# Fitting a minibinder around a phenylalanine

A phenylalanine projects from a helix of bacterial phosphoribosylpyrophosphate synthetase, our target, and an 88-residue helical minibinder is modelled around it. All structures and binding outcomes here are computed predictions, not laboratory measurements.

Target sequence: MGKYTSLSEAINDLTKKGYTYNFNMKEEFIECAEQNCQLQPDEFNIDEKHRFQEMSDVDNESVLYAISSKDGKIKGLLVNAYGIYADYASFKLVQKLNRPER

Starting binder: QTIDEYYDEIDELFDEAYELLDEAKKNGIFIDDDFNKLLKMFKKMYIKIVDAIEDGELSDEEIEEDLKELRSFLKKIKKIFKKAKKKQ

Folding the sequences together gives this model.
Amino acid sequence: MGKYTSLSEAINDLTKKGYTYNFNMKEEFIECAEQNCQLQPDEFNIDEKHRFQEMSDVDNESVLYAISSKDGKIKGLLVNAYGIYADYASFKLVQKLNRPER
Amino acid sequence: QTIDEYYDEIDELFDEAYELLDEAKKNGIFIDDDFNKLLKMFKKMYIKIVDAIEDGELSDEEIEEDLKELRSFLKKIKKIFKKAKKKQ
């Protein structure tokens, strides 16, 4: 659960586990340009969430999501600067990315 | 309060804010810069509180202080929404 010490380590390991696509965040959905697809909040699962805080740059915080589509066809990574996506992401996308699994 | 009860309250407050935004969009109510700024601050505070609870580093008192701030943003959003609704 906190087994990675750096963003680079996490990306490398998760890529080996099959999270090979790259997602970009948009206002209402995430998209994978490689597959020309868009996933709404109810169309993907967050398999892992990792936050990284670098002590040399207090404003350089990152959040890494390991994401799988619910149809099982796409696994990939989403990297965000911590808190910046709230400036433009919809309420439902923010809720999806931050709602704890209980 | 348990952790689950904190998350339930946070989700309820978030849903309230979403419903106001959704109502504004459905009824053509103008959303000005002040309203948008408060919505952004509300979302940022939501993220902060959820992450802090997940980290387990906050006391119940600290969580309650953060919740008071989130409630305050929602109250301000409601006030602006009421005012904008009267002008429509």

That residue is target Phe91, which sits between the binder's first two helices. Helix 1 also presents acidic side chains to target Arg99 and Arg102, while helix 2 runs past target Ala86 and Tyr82 toward Lys49 and Arg51. Each mutant carries script-chosen binder substitutions and is compared with the running best from which it is made, initially the starting design.

## 1. p.Leu39Val and p.Lys43Gln

What happens when two helix 2 side chains get shorter?

Prediction: The mutant is less likely to bind, by the model. Binder Leu39 and Lys43 both touch target Phe91, and the lysine hydrogen-bonds to the target backbone at Ala86 and Ala89. Shorter replacements may reach these partners less well, though the mutant's placement is uncertain.

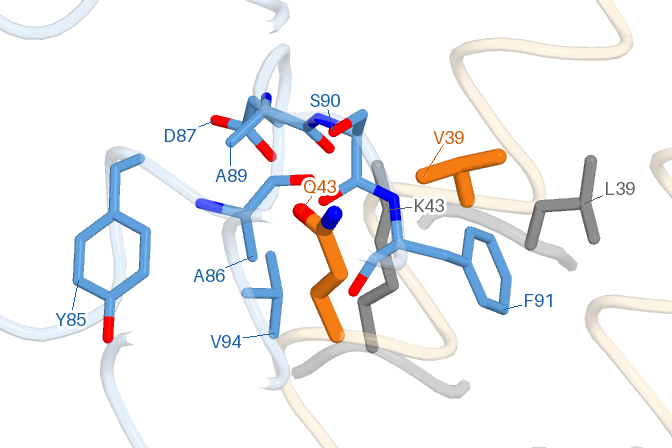
Substitutions p.Leu39Val and p.Lys43Gln are overlaid on the earlier pose near target Ala86, Ala89 and Phe91, with old side chains gray, new ones orange and target residues blue. Each close-up shows one of several predicted models, with close polar atoms joined by dashes; the text goes by what most predictions agree on, which may be fewer bonds.

## 2. p.Ile47Tyr and p.Asp55Gly

How does helix 2 take a tyrosine and a glycine?

Prediction: A large predicted loss. Binder Ile47 nestles among target Tyr82, Tyr85, Val94 and Asn98, while binder Asp55 forms a salt bridge with target Arg51. Tyrosine may fit poorly and glycine cannot keep the bridge, but no reliable arrangement emerges to check.

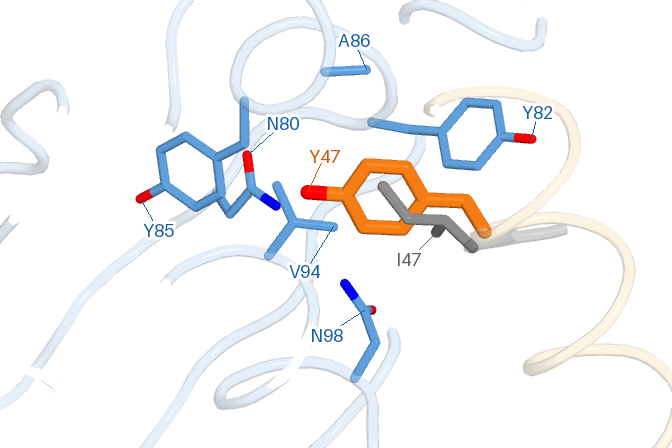
Substitution p.Ile47Tyr appears among target Tyr82, Tyr85, Val94 and Asn98.

## 3. p.Lys40Leu and p.Phe42Ala

What if helix 2 trades a charge and a ring for aliphatic groups?

Prediction: The pair is predicted to destabilize the complex. Binder Lys40 originally rests against target Asp87, and binder Phe42 against target Phe91. The new contacts are uncertain, but leucine is an unlikely partner for an acid, and alanine offers less surface.

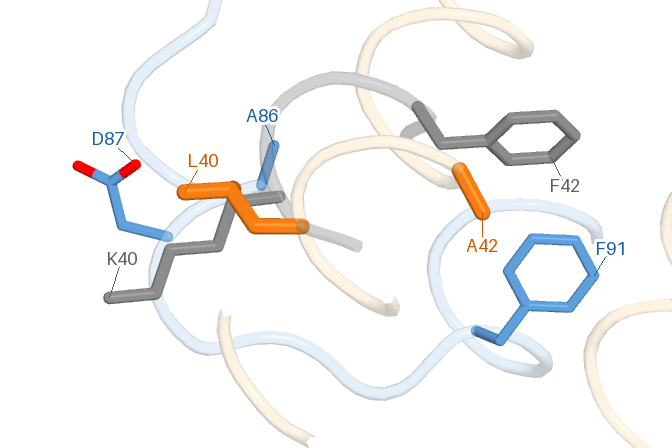
Substitutions p.Lys40Leu and p.Phe42Ala are shown with target Ala86, Asp87 and Phe91.

## 4. p.Ala17Pro and p.Ile47Glu

What do proline in helix 1 and glutamate in helix 2 do?

Prediction: By the model, binding becomes far less likely. Proline may distort the helix where binder Ala17 meets target Phe91, and binder Glu47 would bring charge into largely nonpolar surroundings. Without a dependable pose, both remain inferences.

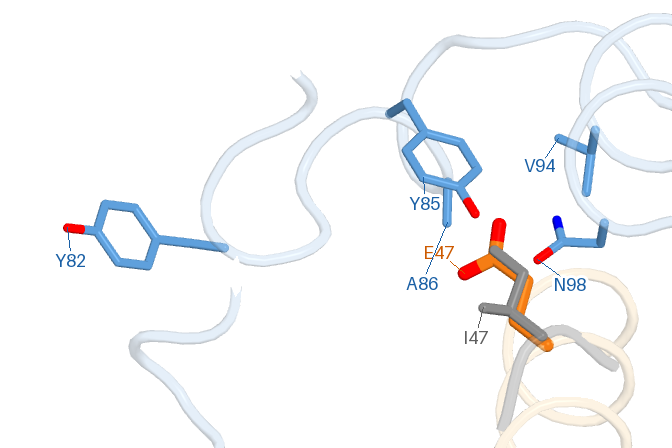
Substitution p.Ile47Glu is drawn with target Tyr82, Tyr85 and Val94.

## 5. p.Tyr18Glu and p.Asp55Tyr

What if helix 1 swaps a ring for an acid, and helix 2 does the reverse?

Prediction: A predicted gain, making this the running best. Binder Glu18 keeps the tyrosine's contact with target Phe91 but not its packing against Lys92. Binder Tyr55 lies against target Arg51, whose flat charged group suits an aromatic neighbor, and the binder's loop residue Glu57 takes over the salt bridge.

Elsewhere, binder Val50 gains target Asn98, while binder Tyr7 leaves target Pro100 and binder Asp15 loses its hydrogen bond to target Gln95. Either substitution could drive the gain.

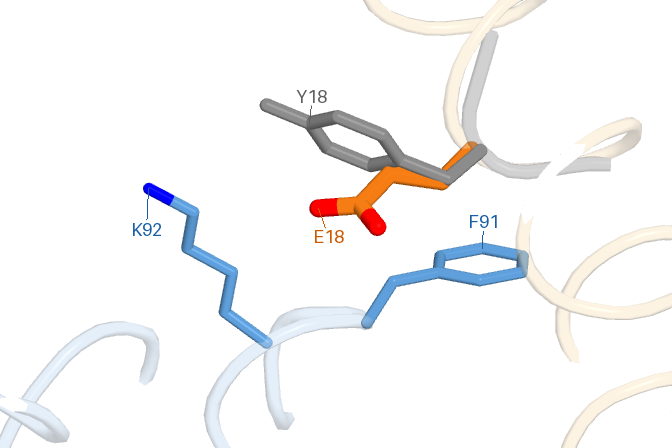
Substitution p.Tyr18Glu appears beside target Phe91 and Lys92.

## 6. p.Asp15Tyr and p.Lys43Gln

What follows from neutralizing a charge on each interface helix?

Prediction: The substitutions are predicted to destabilize the complex severely. Binder Asp15 only grazes target Gln95, and tyrosine finds no lasting partner. Binder Gln43 keeps target Ala89 and Phe91 but loses Ala86, and binder Lys44 loses its bridge to target Asp87. A looser hold here may outweigh new bridges from binder Lys25 to target Glu27 and Glu28.

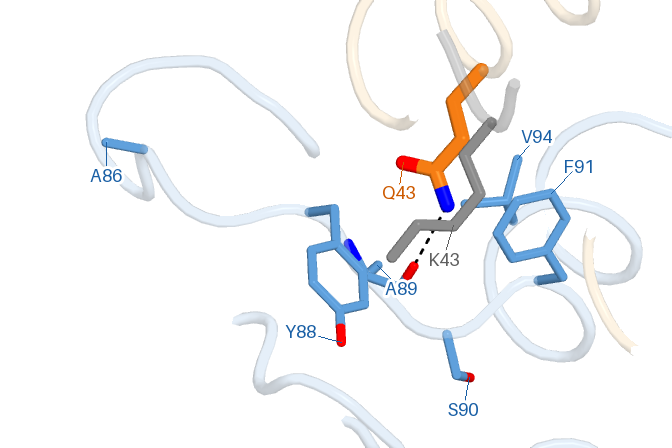
Substitution p.Lys43Gln is shown with target Ala86, Ala89 and Phe91.

## 7. p.Phe14Ile and p.Lys43Trp

Can helix 1 give up a ring while helix 2 acquires one?

Prediction: The model makes this mutant much less likely to bind. Its placement is unresolved. Isoleucine may not match binder Phe14's coverage of target Phe91, Val94 and Gln95, and tryptophan probably cannot reproduce the lysine's hydrogen bonds.

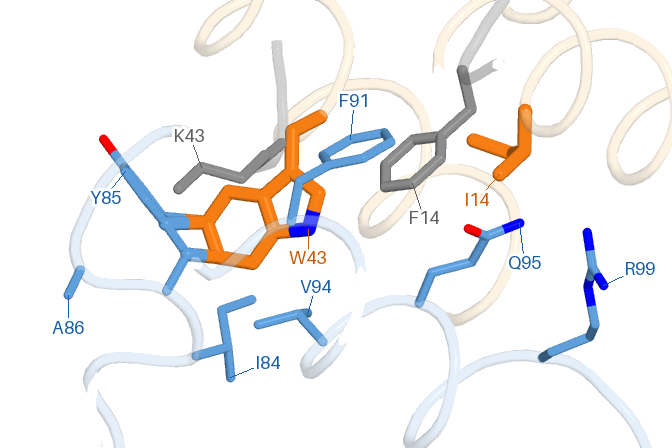
Substitutions p.Phe14Ile and p.Lys43Trp appear with target Ala86, Phe91, Val94 and Gln95.

## 8. p.Phe14Asn and p.Asp15Gly

How do smaller neighbors on helix 1 fare?

Prediction: The result is a predicted loss. Binder Asn14 merely brushes target Phe91 and Gln95 and no longer reaches Val94, while binder Gly15 loses aspartate's faint contact. Reduced nonpolar burial is a plausible cause, though glycine may also loosen the helix.

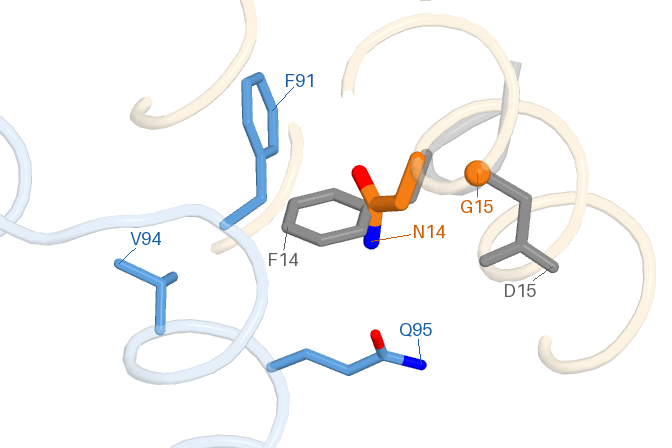
Substitutions p.Phe14Asn and p.Asp15Gly are drawn with target Phe91, Val94 and Gln95.

## 9. p.Ile47Trp and p.Asp51Glu

What comes of larger side chains on helix 2?

Prediction: They are predicted to destabilize the complex. Binder Trp47 keeps target Val94 and Asn98 but exchanges Tyr82 and Tyr85 for Asn80 and Ala86. Binder Glu51 loses aspartate's links to target Arg51 and Tyr82 and approaches the like-charged target Glu61. Binder Lys43 also leaves target Ala86, suggesting that added bulk disturbs the fit.

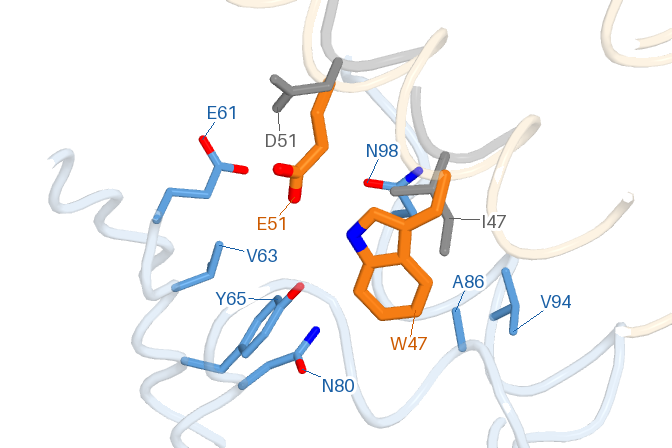
Substitutions p.Ile47Trp and p.Asp51Glu appear with target Glu61, Asn80, Val94 and Asn98.

## 10. p.Asp4Arg and p.Glu57Lys

What if two outlying acids become bases?

Prediction: Binding is less likely, by the model. Binder Arg4 loses a marginal contact with target Arg102, and binder Lys57 puts a positive charge beside target Arg51 in place of a salt bridge. Repulsion from these basic patches could explain the result.

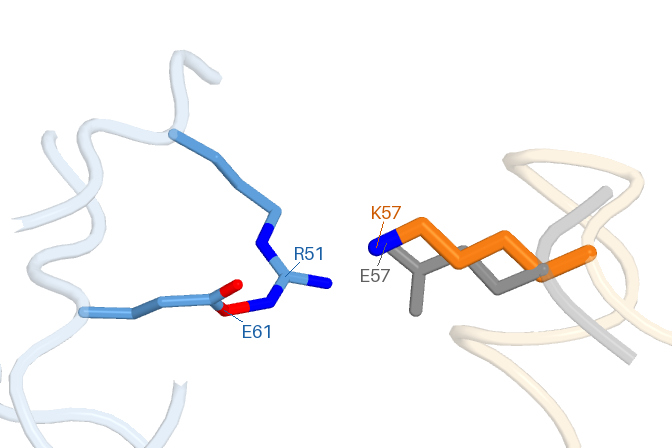
Substitution p.Glu57Lys is shown with target Arg51 and Glu61.

## 11. p.Tyr7Glu and p.Asp51Glu

What does a new glutamate on each interface helix do?

Prediction: Predicted binding is about unchanged, so the running best stays. Binder Glu7 replaces packing against target Arg102 with bridges to Arg99 and Arg102. Binder Glu51 bridges target Lys49 and Arg51, but loses the hydrogen bond to target Tyr82 and nears Glu61. These effects may cancel.

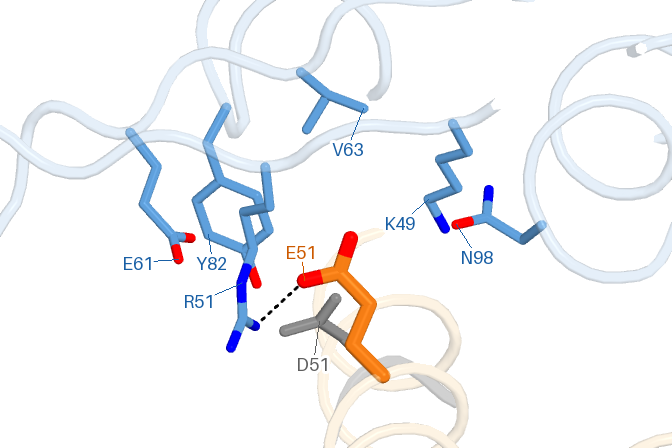
Substitution p.Asp51Glu appears among target Lys49, Arg51, Glu61 and Tyr82.

## 12. p.Lys43Met and p.Ile47Ser

What if one helix 2 position turns nonpolar and another polar?

Prediction: The predicted loss is large. The model cannot settle on a placement, but methionine lacks the amino group that lysine offers the target backbone, and serine would cover little of the surface around target Tyr85 and Val94.

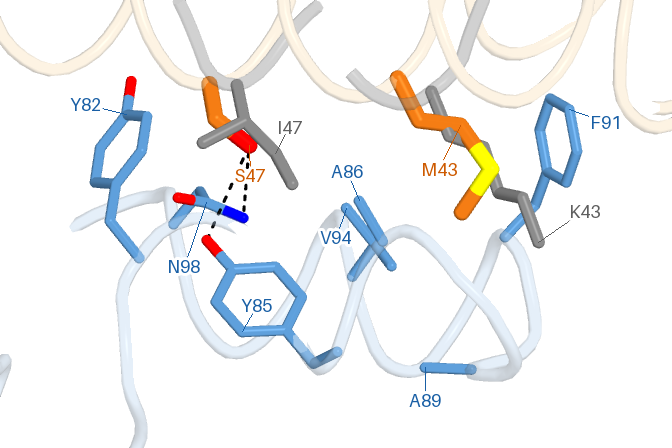
Substitutions p.Lys43Met and p.Ile47Ser are drawn with target Tyr85, Ala86, Ala89 and Val94.

## 13. p.Lys43Met and p.Ile47Leu

How does the same methionine fare alongside leucine?

Prediction: This mutant is also far less likely to bind, by the model. Its contacts are again uncertain. Keeping binder position 47 nonpolar does not rescue the pair, which may implicate the missing lysine, although leucine's different branching could matter too.

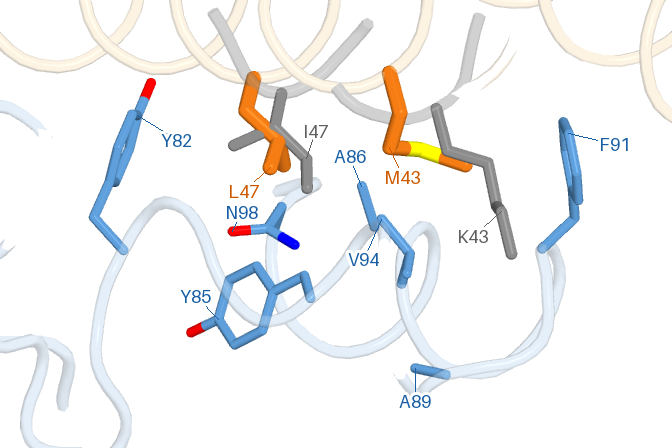
Substitutions p.Lys43Met and p.Ile47Leu appear with target Tyr82, Ala86, Phe91 and Val94.

## 14. p.Asp51Asn and p.Glu57Leu

What happens when the acids facing target Arg51 become neutral?

Prediction: There is little predicted change, and neither substitution is kept. Both salt bridges disappear, and binder Leu57 has no regular partner. Binder Asn51 still touches target Arg51 and hydrogen-bonds to Lys49 and Asn98 instead of Tyr82, which may compensate.

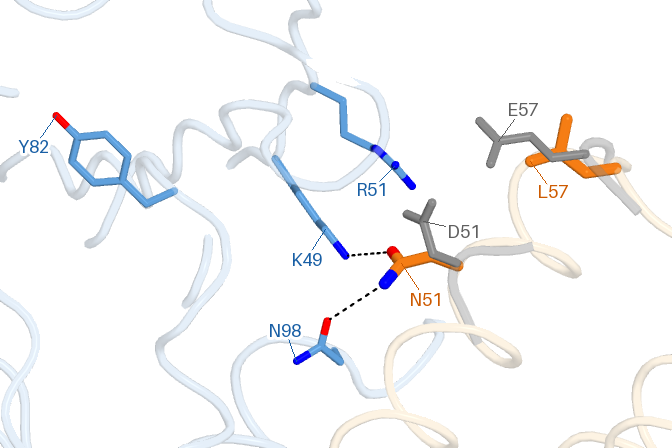
Substitutions p.Asp51Asn and p.Glu57Leu are shown with target Lys49, Arg51, Tyr82 and Asn98.

## 15. p.Glu9Met and p.Val50Met

What does a methionine on each interface helix do?

Prediction: The pair is predicted to stabilize the complex and joins the running best. Binder Met50 keeps valine's contact with target Asn98 and extends to Arg99, while binder position 9 stays off the interface. Binder Asp11 and Asp15 gain hydrogen bonds to target Gln95, though binder Phe42 leaves target Phe91. The longer reach may help, but its effect is not isolated.

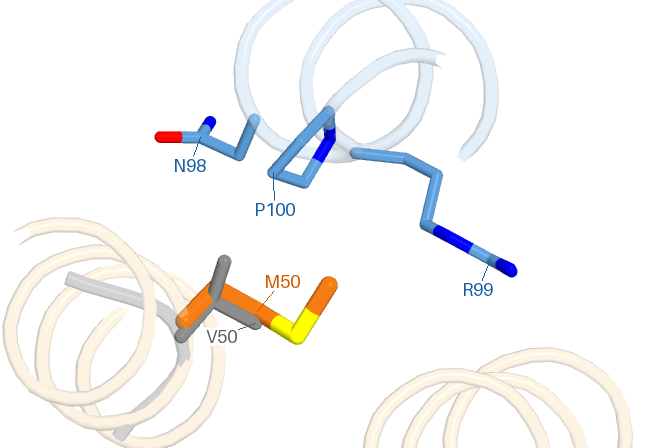
Substitution p.Val50Met appears beside target Asn98, Arg99 and Pro100.

## 16. p.Lys40Gln and p.Lys44Arg

How do other polar groups fare opposite target Asp87?

Prediction: The modelled outcome is roughly level, leaving the running best in place. Binder Gln40 retains contact with target Asp87 and adds a hydrogen bond to its backbone. Binder Arg44 preserves the salt bridge but leaves target Ala86, apparently an even trade.

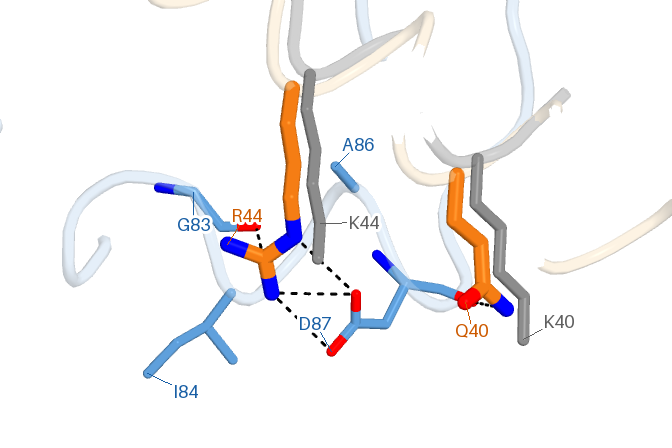
Substitutions p.Lys40Gln and p.Lys44Arg are drawn with target Ala86 and Asp87.

## 17. p.Asp4Glu and p.Ile80Ser

What about a longer acid on helix 1 and a serine on helix 3?

Prediction: A predicted gain, and both substitutions are kept. Where binder Asp4 skims target Arg102, glutamate bridges to target Arg99, although binder Asp11 loses its packing there. Extra reach may be the benefit. Binder position 80 has no persistent target contact before or after, so contacts cannot explain any part it plays.

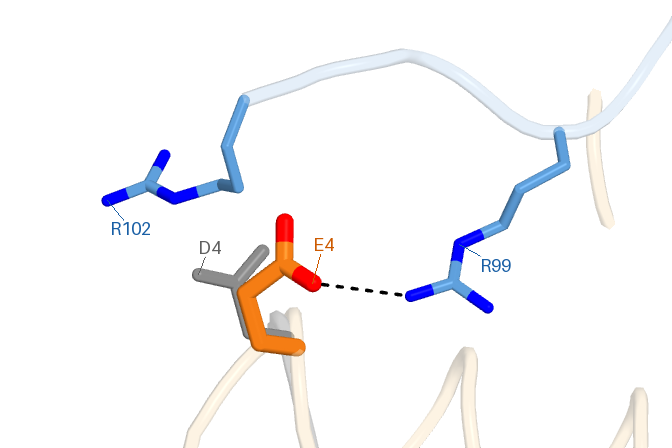
Substitution p.Asp4Glu is shown with target Arg99 and Arg102.

## The final design

Mutant 17 is the overall best, far more likely to bind than the start, by the model. It carries p.Asp4Glu, p.Glu9Met, p.Tyr18Glu, p.Val50Met, p.Asp55Tyr and p.Ile80Ser.

Final binder: QTIEEYYDMIDELFDEAEELLDEAKKNGIFIDDDFNKLLKMFKKMYIKIMDAIEYGELSDEEIEEDLKELRSFLKKIKKSFKKAKKKQ

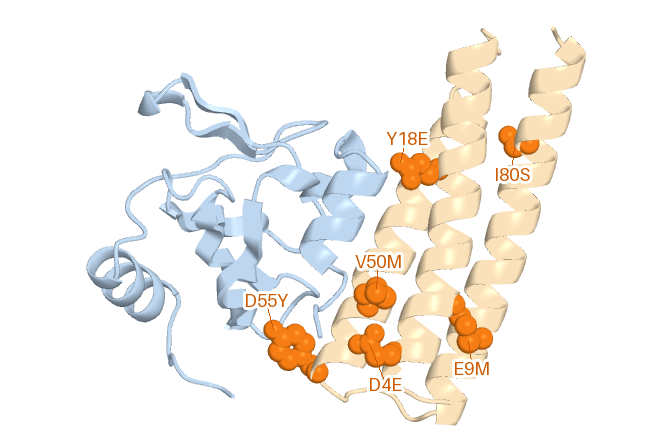
The final complex shows the target in pale blue and the binder in pale orange, with side chains that differ from the start as orange spheres.

## What this target wants

The predictions favor a nonpolar center, with binder Phe14 against target Phe91 and Val94, and binder Ile47 against target Tyr82 and Tyr85. Between them, they favor binder Lys43 donating hydrogen bonds to the target backbone. Every mutant replacing one of these binder residues is a predicted loss, though always with a second substitution.

Around that center, the predictions favor acids at binder positions 4, 8 and 11 near target Arg99, and at 54 and 57 near target Lys49 and Arg51. Binder Glu18, the long Met50 and the aromatic Tyr55 each arrive in a favorable pair. Binder positions 40, 44 and 51 can accept similar polar residues in some combinations.

The changes to avoid, by the same predictions, are reshaping the central side chains, pointing positive charges at the target's arginines, and putting proline or glycine into the interface helices.